Side-chain swaps in a nanobody against a Microcoleus pentapeptide repeat protein

The target is a pentapeptide repeat-containing protein from an unclassified Microcoleus.

Target sequence: MSLQEIAKGRIAGADMIQRYRAGERNFTGIDLKSARLQWPCFIDINLSQADLRWVDFEMGRTRLINANMSDANMEKVSLVSAFMLNANLRGPNLRNANLTNADLTNADLTNADLNGADLSGTALIGANLT

Starting nanobody, numbered sequentially along the chain rather than by an antibody scheme: QVQLQESGGGLVQAGSSLRLACAATGSVSRLNVMGWYRQAPGKQRGMVAIINNHGNTKYADSVKGRFTISRDNAKNTVYLQMNSLKPEDTATYYCHADLFSPYSYSPEDDDYWGQGTQVTVSS

Computed backbone of the complex, before any changes:
Amino acid sequence: MSLQEIAKGRIAGADMIQRYRAGERNFTGIDLKSARLQWPCFIDINLSQADLRWVDFEMGRTRLINANMSDANMEKVSLVSAFMLNANLRGPNLRNANLTNADLTNADLTNADLNGADLSGTALIGANLT
Amino acid sequence: QVQLQESGGGLVQAGSSLRLACAATGSVSRLNVMGWYRQAPGKQRGMVAIINNHGNTKYADSVKGRFTISRDNAKNTVYLQMNSLKPEDTATYYCHADLFSPYSYSPEDDDYWGQGTQVTVSS
């Protein structure tokens, strides 16, 4: 990952956060590769088909309740202790993701690729893993 | 309604160690993530180390292997052990805490900061 691509991800992340805080919810297909997201609230966000590779969500504070992340590329995403109740995670690439202690209660993980993902301590009550 | 009290800063020589402590008081039942941020003159405040109530930790790359964060949930206190200090570690160190509010759209209402403690590392 080049320094230019890292800077681009940080700018795109900050822009998305500003737009989310202004009421926008649809970010389908957004390219956030390598972003460090310095805001914890993404309730009801649509990140379907987004490129979230190497994105760093705030540990322990992140709220992705009812988020749509279907078909997103989430390889090596960091979602440690994220609160992800009812998240739509149908079909994403979650290879090598860090989901340690995340709350995935009632999340839909149908067809998710979890190869190498760290699910230590993850809550999966009611989650669909087929 | 959370108050954060930092202690343990000071002036030390390079290569020395310091231990910072931050005790939270007040409405502490919903404490979630606690940690340390630092700000040197002319620079932005940046994360140093954070720890959640499950014991998960995260460190800035510049301090990995030298700094260790720990937490005593019974005392609502977070500690930062800073070993092998360098002049580049000189900064005001701020304790940070957030409260657990997973359904809130206004998480900044649950962010709390200490007043800061100075760490100065002489060469």
């Amino acid at each position: 990952m080049s320094l230019q691509e890292i800077a681009k991800g940080r700018i795109a992340g900050a822009d998305m956060i500003q737009r989310y805080r202004a009421g926008e919810r649809n970010f389908t297909g957004i390219d956030l590769k390598s972003a460090r997201l310095q805001w914890p609230c993404f309730i009801d966000i649509n990140l379907s088909q987004a490129d979230l590779r190497w994105v760093d969500f705030e540990m322990g504070r992140t709220r992705l309740i009812n988020a749509n992340m279907s078909d997103a590329n989430m390889e090596k995403v960091s979602l440690v202790s994220a609160f992800m109740l009812n998240a739509n995670l149908r079909g994403p690439n979650l290879r090598n993701a860090n989901l340690t202690n995340a709350d995935l209660t009632n999340a839909d993980l149908t067809n998710a690729d979890l190869n190498g993902a760290d699910l230590s301590g993850t809550a999966l009550i009611g989650a669909n893993l087929t | 309604q959370v108050q954060l009290q930092e202690s343990g800063g000071g002036l030390v020589q390079a290569g020395s160690s310091l231990r910072l402590a931050c005790a939270a008081t007040g409405s502490v039942s919903r404490l979630n993530v606690m940690g340390w941020y630092r700000q040197a003159p002319g620079k932005q405040r940046g994360m140093v180390a954070i720890i959640n109530n499950h014991g998960n930790t995260k460190y800035a790359d510049s301090v990995k292997g030298r700094f260790t964060i720990s937490r005593d949930n019974a005392k609502n206190t977070v500690y930062l052990q800073m070993n092998s200090l360098k002049p580049e570690d000189t900064a005001t160190y701020y304790c940070h805490a957030d409260l657990f509010s997973p359904y809130s759209y206004s998480p900044e209402d649950d962010d709390y900061w200490g007043q800061g403690t100075q760490v100065t590392v002489s060469s």

All the structures and effects on binding described here come from computation, not experiment.

1. The first variant makes two swaps in the binder's CDR3, Asp98→Lys and Tyr105→Phe. Asp98 forms a salt bridge with the target's Arg61, while Tyr105 rests on target Cys41 and Ile43 and hydrogen-bonds to Asp44. Next to the starting design, which is our template until something beats it, this variant is predicted to bind far worse. It cannot be placed reliably on the target. Lysine would put a positive charge against Arg61, and phenylalanine has no hydroxyl to offer Asp44, so either could be responsible.

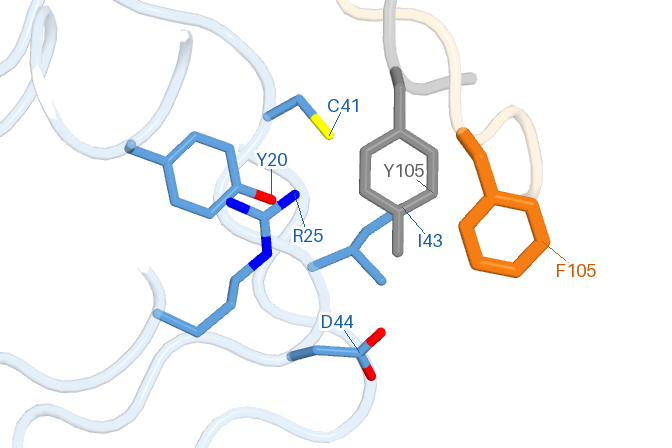
Tyr105→Phe near target Cys41, Ile43 and Asp44, with the old side chain in gray, the new one in orange and target residues in blue. Only one of the repeated predictions is pictured each time, with dashes for its possible hydrogen bonds; some don't hold up in repeat predictions, and the text doesn't count them.

2. Glu108→Tyr changes a CDR3 residue that only grazes the target's Arg21 and Trp39. The swap weakens predicted binding, so the template stays. The tyrosine does find partners: it lies against target Trp39, Pro40 and Arg61 and hydrogen-bonds to the backbone of Gln38. Meanwhile, over in CDR2, the binder's Asn52 loses contact with target Met59. The ring may be accommodated at the expense of the fit elsewhere, though the contacts alone don't settle it.

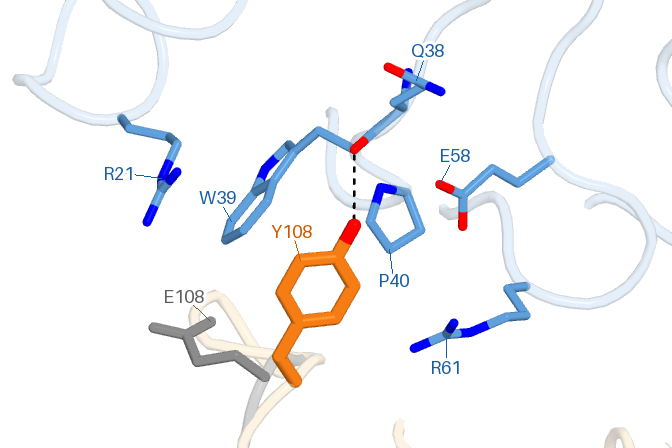
Glu108→Tyr among target Arg21, Gln38, Trp39, Pro40 and Arg61.

3. Three CDR3 swaps come together: His96→Phe, Phe100→Tyr and Pro107→Lys. His96 is at the fringe of target Arg61, Phe100 leans on target Phe83, and Pro107 sits against the target's Trp39–Pro40–Cys41 loop. The variant shows far poorer predicted binding, has no dependable docking position and is dropped. Trading a compact, rigid proline for a flexible cation near the target's arginines looks costly, but the other two swaps could contribute as well.

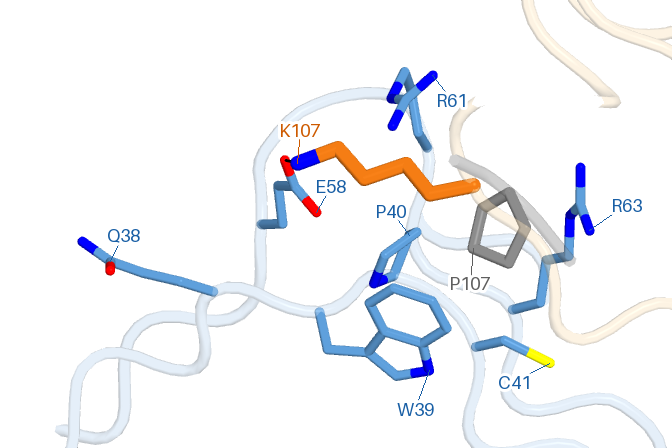
Pro107→Lys beside target Trp39, Pro40, Cys41, Arg61 and Arg63.

4. Ile50→Val shortens a CDR2 side chain that lies against the target's Met59. If you make this swap, predicted binding goes up, and the variant becomes the template. Val50 hardly reaches the methionine, but the binder's Lys58 now settles against it. Removing one methylene probably gives Met59 room to sit more comfortably among the CDR2 side chains.

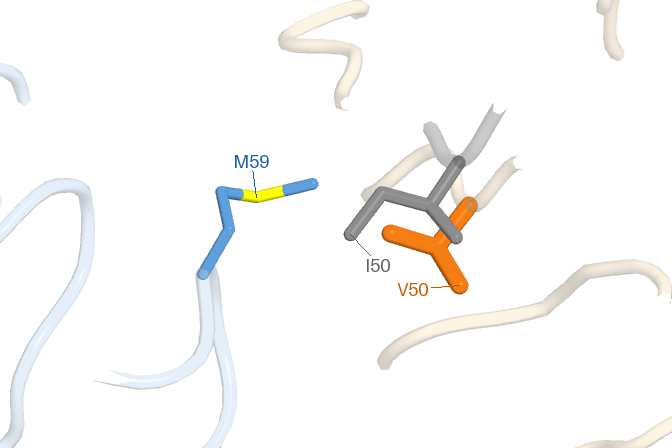
Ile50→Val next to target Met59.

5. Thr57→Trp in CDR2 is paired with Pro107→Met in CDR3. Thr57 just brushes target Met59, and Pro107 still covers target Trp39, Pro40 and Cys41. In silico, the pair should lower affinity sharply, and we keep the template. No trustworthy complex emerges, so the reason is a guess. Tryptophan may be too bulky for its place in CDR2, or methionine, though hydrophobic, may fail to hold the loop shape that proline sets.

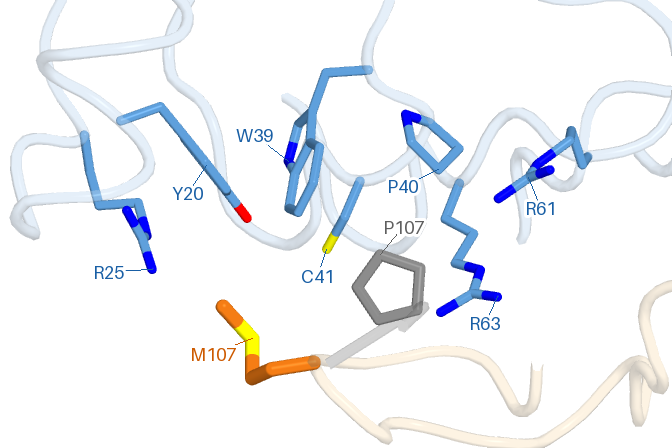
Pro107→Met, overlaid on the template's pose, near target Trp39, Pro40 and Cys41.

6. Next are Asp98→Gln and Ser101→Trp, both in CDR3. In this template Asp98 lies against target Arg61, and Ser101 hydrogen-bonds through its backbone to target Arg63. Were the binder to take on both, the expected result would be a large loss of binding, so neither is kept. The binding mode is left uncertain. Glutamine removes a negative charge beside two target arginines, and tryptophan could crowd the backbone away from Arg63, but the effects cannot be separated.

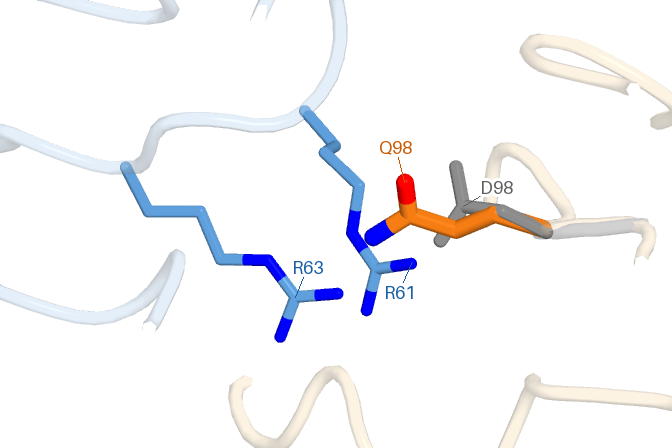
Asp98→Gln, overlaid on the template's pose, with target Arg61 and Arg63.

7. This variant combines Val33→Arg in CDR1 with Asp111→Glu in CDR3. Val33 touches the target's Gly60, and Asp111 is salt-bridged to its Arg61. Compared with the template, the variant is predicted to bind better, and both swaps are carried forward. Arg33 hydrogen-bonds to the backbone of target Met59 and runs alongside Met59 and Arg61. Glu111 keeps the salt bridge, and the binder's Asp98 also pairs with Arg61 again. Two arginines so close would normally repel, but the nearby carboxylates plausibly offset that, letting the new hydrogen bond pay off. The credit belongs to the pair of swaps.

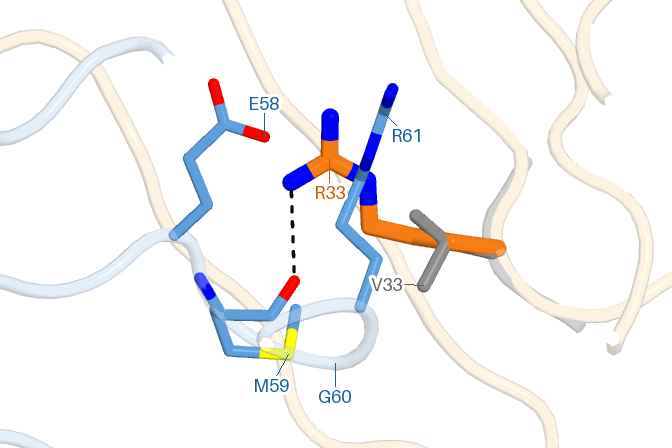
Val33→Arg beside target Glu58, Met59, Gly60 and Arg61.

8. Arg33→Val restores the original CDR1 residue, alongside Ser104→Arg and Tyr105→Arg in CDR3. Arg33 holds the backbone of target Met59, Ser104 makes a backbone hydrogen bond to target Arg63, and Tyr105 contacts target Cys41, Ile43 and Asp44. Together the swaps greatly weaken predicted binding and are discarded. Val33 touches target Gly60 and Arg61 but cannot make the hydrogen bond, and the binder's Asn56 slips off Met59. Arg104 makes only glancing contacts, without the bond to Arg63. Arg105 keeps Ile43 and gains a salt bridge to Asp44, but comes close to target Arg25. The lost hydrogen bonds and extra positive charge likely outweigh that bridge.

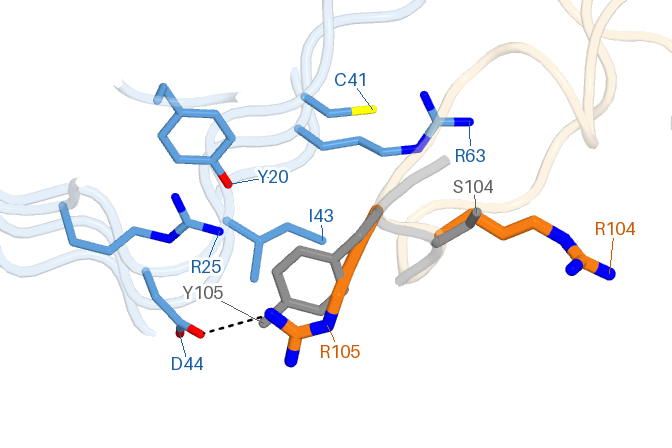
Tyr105→Arg and Ser104→Arg near target Arg25, Cys41, Ile43, Asp44 and Arg63.

9. Glu108→Tyr returns on its own, now in a template where the glutamate forms a salt bridge with target Arg21 and lies against Trp39. The variant shows much poorer predicted binding and is not kept. Tyr108 retains only the Trp39 contact. The penalty is larger than in variant 2, probably because there is now a salt bridge to lose and the ring finds no new partners in return.

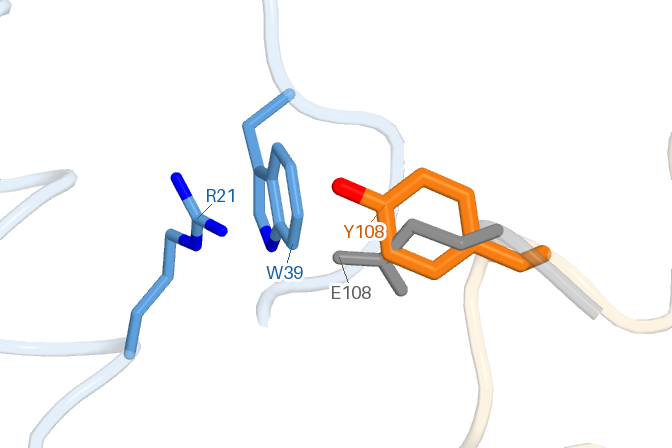
Glu108→Tyr with target Arg21 and Trp39.

10. Each CDR gets one swap: Asn32→His, Asn52→Thr and Phe100→Met. Asn32 hydrogen-bonds to the backbone of target Gly60, Asn52 touches target Met59 and hydrogen-bonds to Ser81, and Phe100 rests on target Phe83. If you make all three, predicted binding drops steeply, so the template stands. His32 keeps its hydrogen bond and adds contact with Gly60 and Phe83, and Met100 still meets Phe83. Thr52 stays on Met59 but loses Ser81. Elsewhere in the binder, Arg33 shifts its packing from Met59 to Gly60, and Ser104 lets go of target Arg63. The lost hydrogen bonds are a reasonable explanation, though no single swap can be blamed.

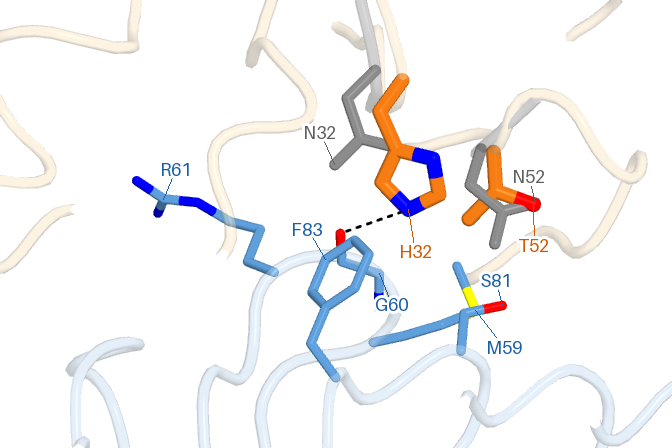
Asn32→His and Asn52→Thr near target Met59, Gly60, Ser81 and Phe83.

11. Asn52→Asp in CDR2 accompanies Glu108→Tyr in CDR3. Asn52 contacts target Met59 and Ser81, and Glu108 contacts target Arg21 and Trp39. In silico, these swaps should reduce affinity substantially, and both are left behind. The variant has no well-defined position on the target. Tyr108 is already very costly alone in this template, so we learn little about Asp52, although a charge tucked against methionine would be chemically awkward.

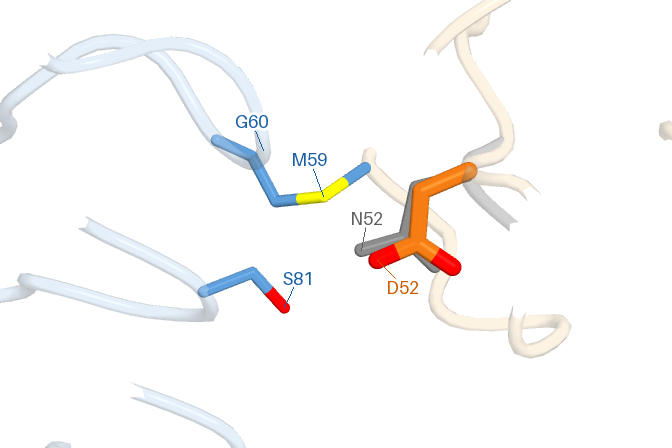
Asn52→Asp, overlaid on the template's pose, with target Met59, Gly60 and Ser81.

12. Val50→Asp and Ser101→Arg put charges into CDR2 and CDR3. In the current template Val50 is in contact with target Met59, and the backbone of Ser101 bonds to target Arg63. Were the binder to adopt them, the predicted result would be a severe loss of binding, so the template is unchanged. There is no credible complex to inspect. Both are plausible culprits: aspartate would have to shed water beside a hydrophobic side chain, and arginine would approach another arginine.

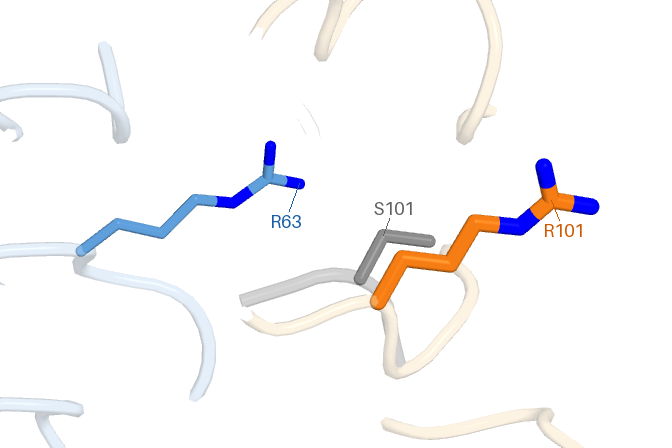
Ser101→Arg, overlaid on the template's pose, beside target Arg63.

13. Ser101→Asp is tried alone, at the same CDR3 position whose backbone bonds to target Arg63. Next to the template, this variant is predicted to bind worse and is set aside. No salt bridge forms. Asp101 makes only slight contact with Arg63 and the backbone bond is gone, although the binder's Pro102 picks up target Ile65. In this pose, the position seems to depend more on backbone placement than on charge, which may suit a small serine.

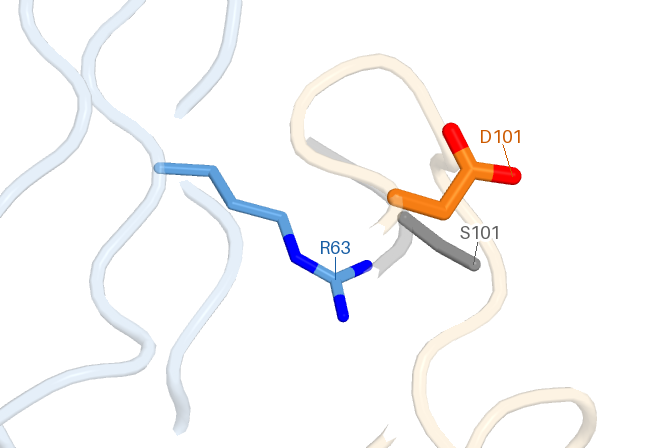
Ser101→Asp beside target Arg63.

14. Asn56→Ser in CDR2 is combined with Glu108→Tyr in CDR3. Asn56 lies against target Met59 and Val80 and hydrogen-bonds to target Ser81 and Asn101, while Glu108 pairs with target Arg21. The two swaps markedly weaken predicted binding and are not retained. The placement of the binder is again unreliable. Serine is probably too short to span the asparagine's partners, but Tyr108 could account for the result by itself.

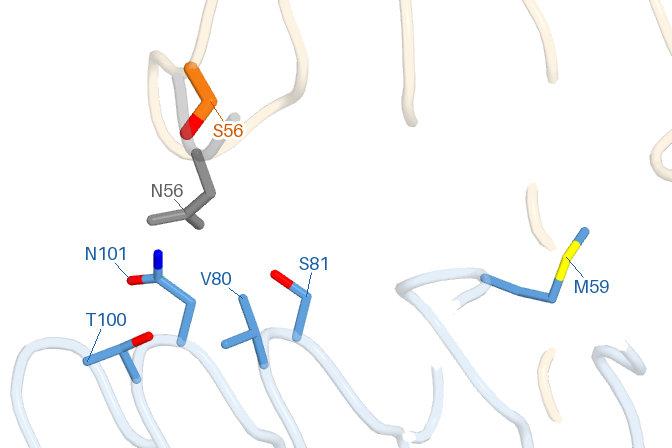
Asn56→Ser among target Met59, Val80, Ser81, Thr100 and Asn101.

15. Arg30→Gly in CDR1 comes with Pro107→Val and Asp109→Pro in CDR3. Neither Arg30 nor Asp109 has a lasting contact with the target, and Pro107 occupies the target's Trp39–Pro40–Cys41 patch. The variant shows better predicted binding and becomes the template. The pose shifts: Pro109 takes over that patch, Val107 moves to target Tyr20, and Gly30 stays clear of the interface. The binder's Leu99 replaces Ser101 in making a backbone bond to target Arg63. Its Phe100 gains contact with Arg63, and its Asn32 with target Phe83. In exchange, binder Pro102 leaves Phe83, and binder Asp61 loses a salt bridge to target Arg36. The gain may come from keeping a proline on the patch while extending hydrophobic contact to Tyr20, though none of the swaps is tested alone.

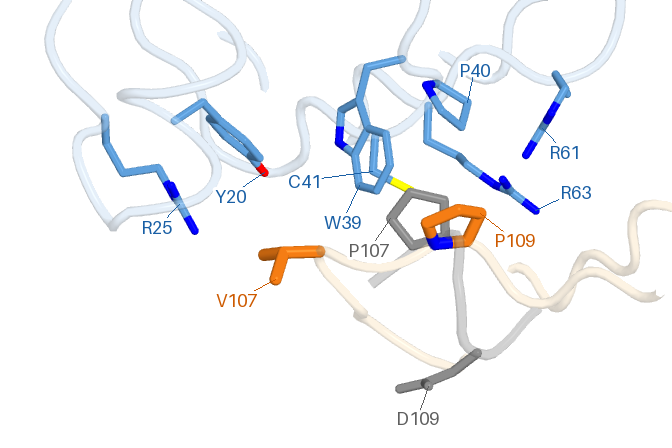
Pro107→Val and Asp109→Pro, with the old binder overlaid on the new pose, near target Tyr20, Trp39, Pro40 and Cys41.

16. Arg33→Asp in CDR1 is paired with Glu111→Asp in CDR3. Arg33 bonds to the backbone of target Met59 and lies along target Arg61, with which Glu111 forms a salt bridge. If you make these swaps, predicted binding falls a long way, and the template is retained. No convincing complex is found. An acid at position 33 might seem a natural partner for Arg61, but it lacks arginine's reach and hydrogen-bond donors, and it could repel the binder's own acids nearby. The shorter Asp111 may also contribute, although it does reach Arg61 in the starting design.

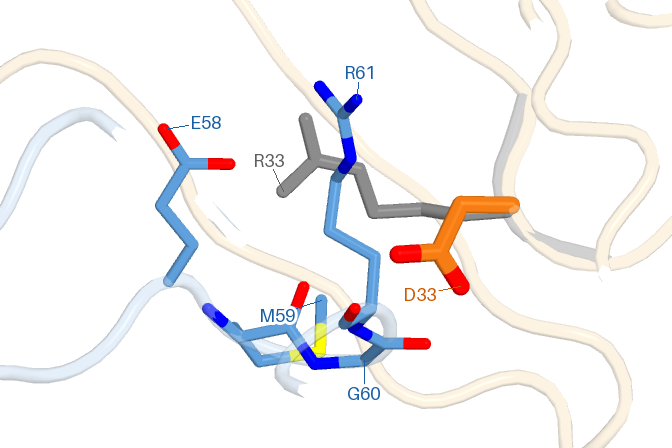
Arg33→Asp, overlaid on the template's pose, with target Glu58, Met59, Gly60 and Arg61.

The best design overall is variant 15, which carries Arg30→Gly, Val33→Arg, Ile50→Val, Pro107→Val, Asp109→Pro and Asp111→Glu. It is predicted to bind far better than the starting nanobody, and its interface is modelled with confidence.

Final sequence: QVQLQESGGGLVQAGSSLRLACAATGSVSGLNRMGWYRQAPGKQRGMVAVINNHGNTKYADSVKGRFTISRDNAKNTVYLQMNSLKPEDTATYYCHADLFSPYSYSVEPDEYWGQGTQVTVSS

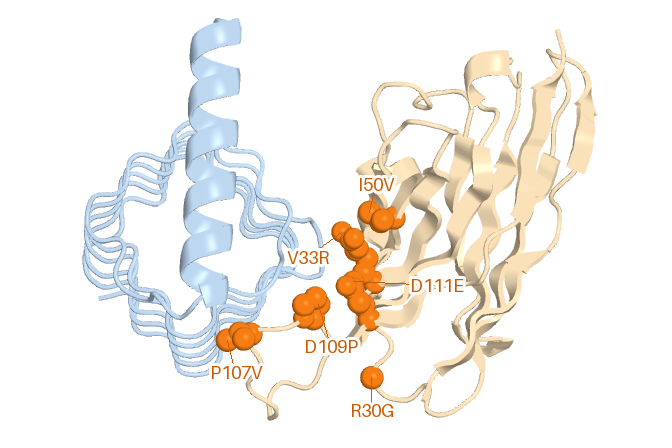
The whole final complex, with the target in pale blue, the binder in pale orange and the side chains that differ from the start as orange spheres.

Against this mostly loop-built site, the predictions favor acids facing the target's arginines: binder Asp98 for Arg61 and Arg63, Glu111 for Arg61, and Glu108 for Arg21. Around the target's Met59 and Gly60, they favor a modest hydrophobic residue at binder position 50 and hydrogen-bond donors to the target backbone at 32 and 33, with Arg33 accompanied by Glu111. The best design also keeps the amides of Asn52 and Asn56 for target Ser81 and its neighbors, and Lys58 for target Asp56.

The target's hydrophobic patches are best served in these models by a proline on Trp39–Pro40–Cys41, Val107 on Tyr20, and the aromatic rings of Phe100 and Tyr105 across Phe83, Ile65 and Ile43. CDR3 should also lie close enough to offer target Arg63 a backbone hydrogen bond.

The clearest things to avoid are tyrosine at binder position 108 and, at least in the earlier pose, aspartate at 101, since each lowers predicted binding on its own. With less certainty, because those swaps come in groups, the predictions also disfavor adding positive charge to CDR3, removing the acid at 98, placing an acid at 33 or 50, and leaving the Trp39 patch without a proline.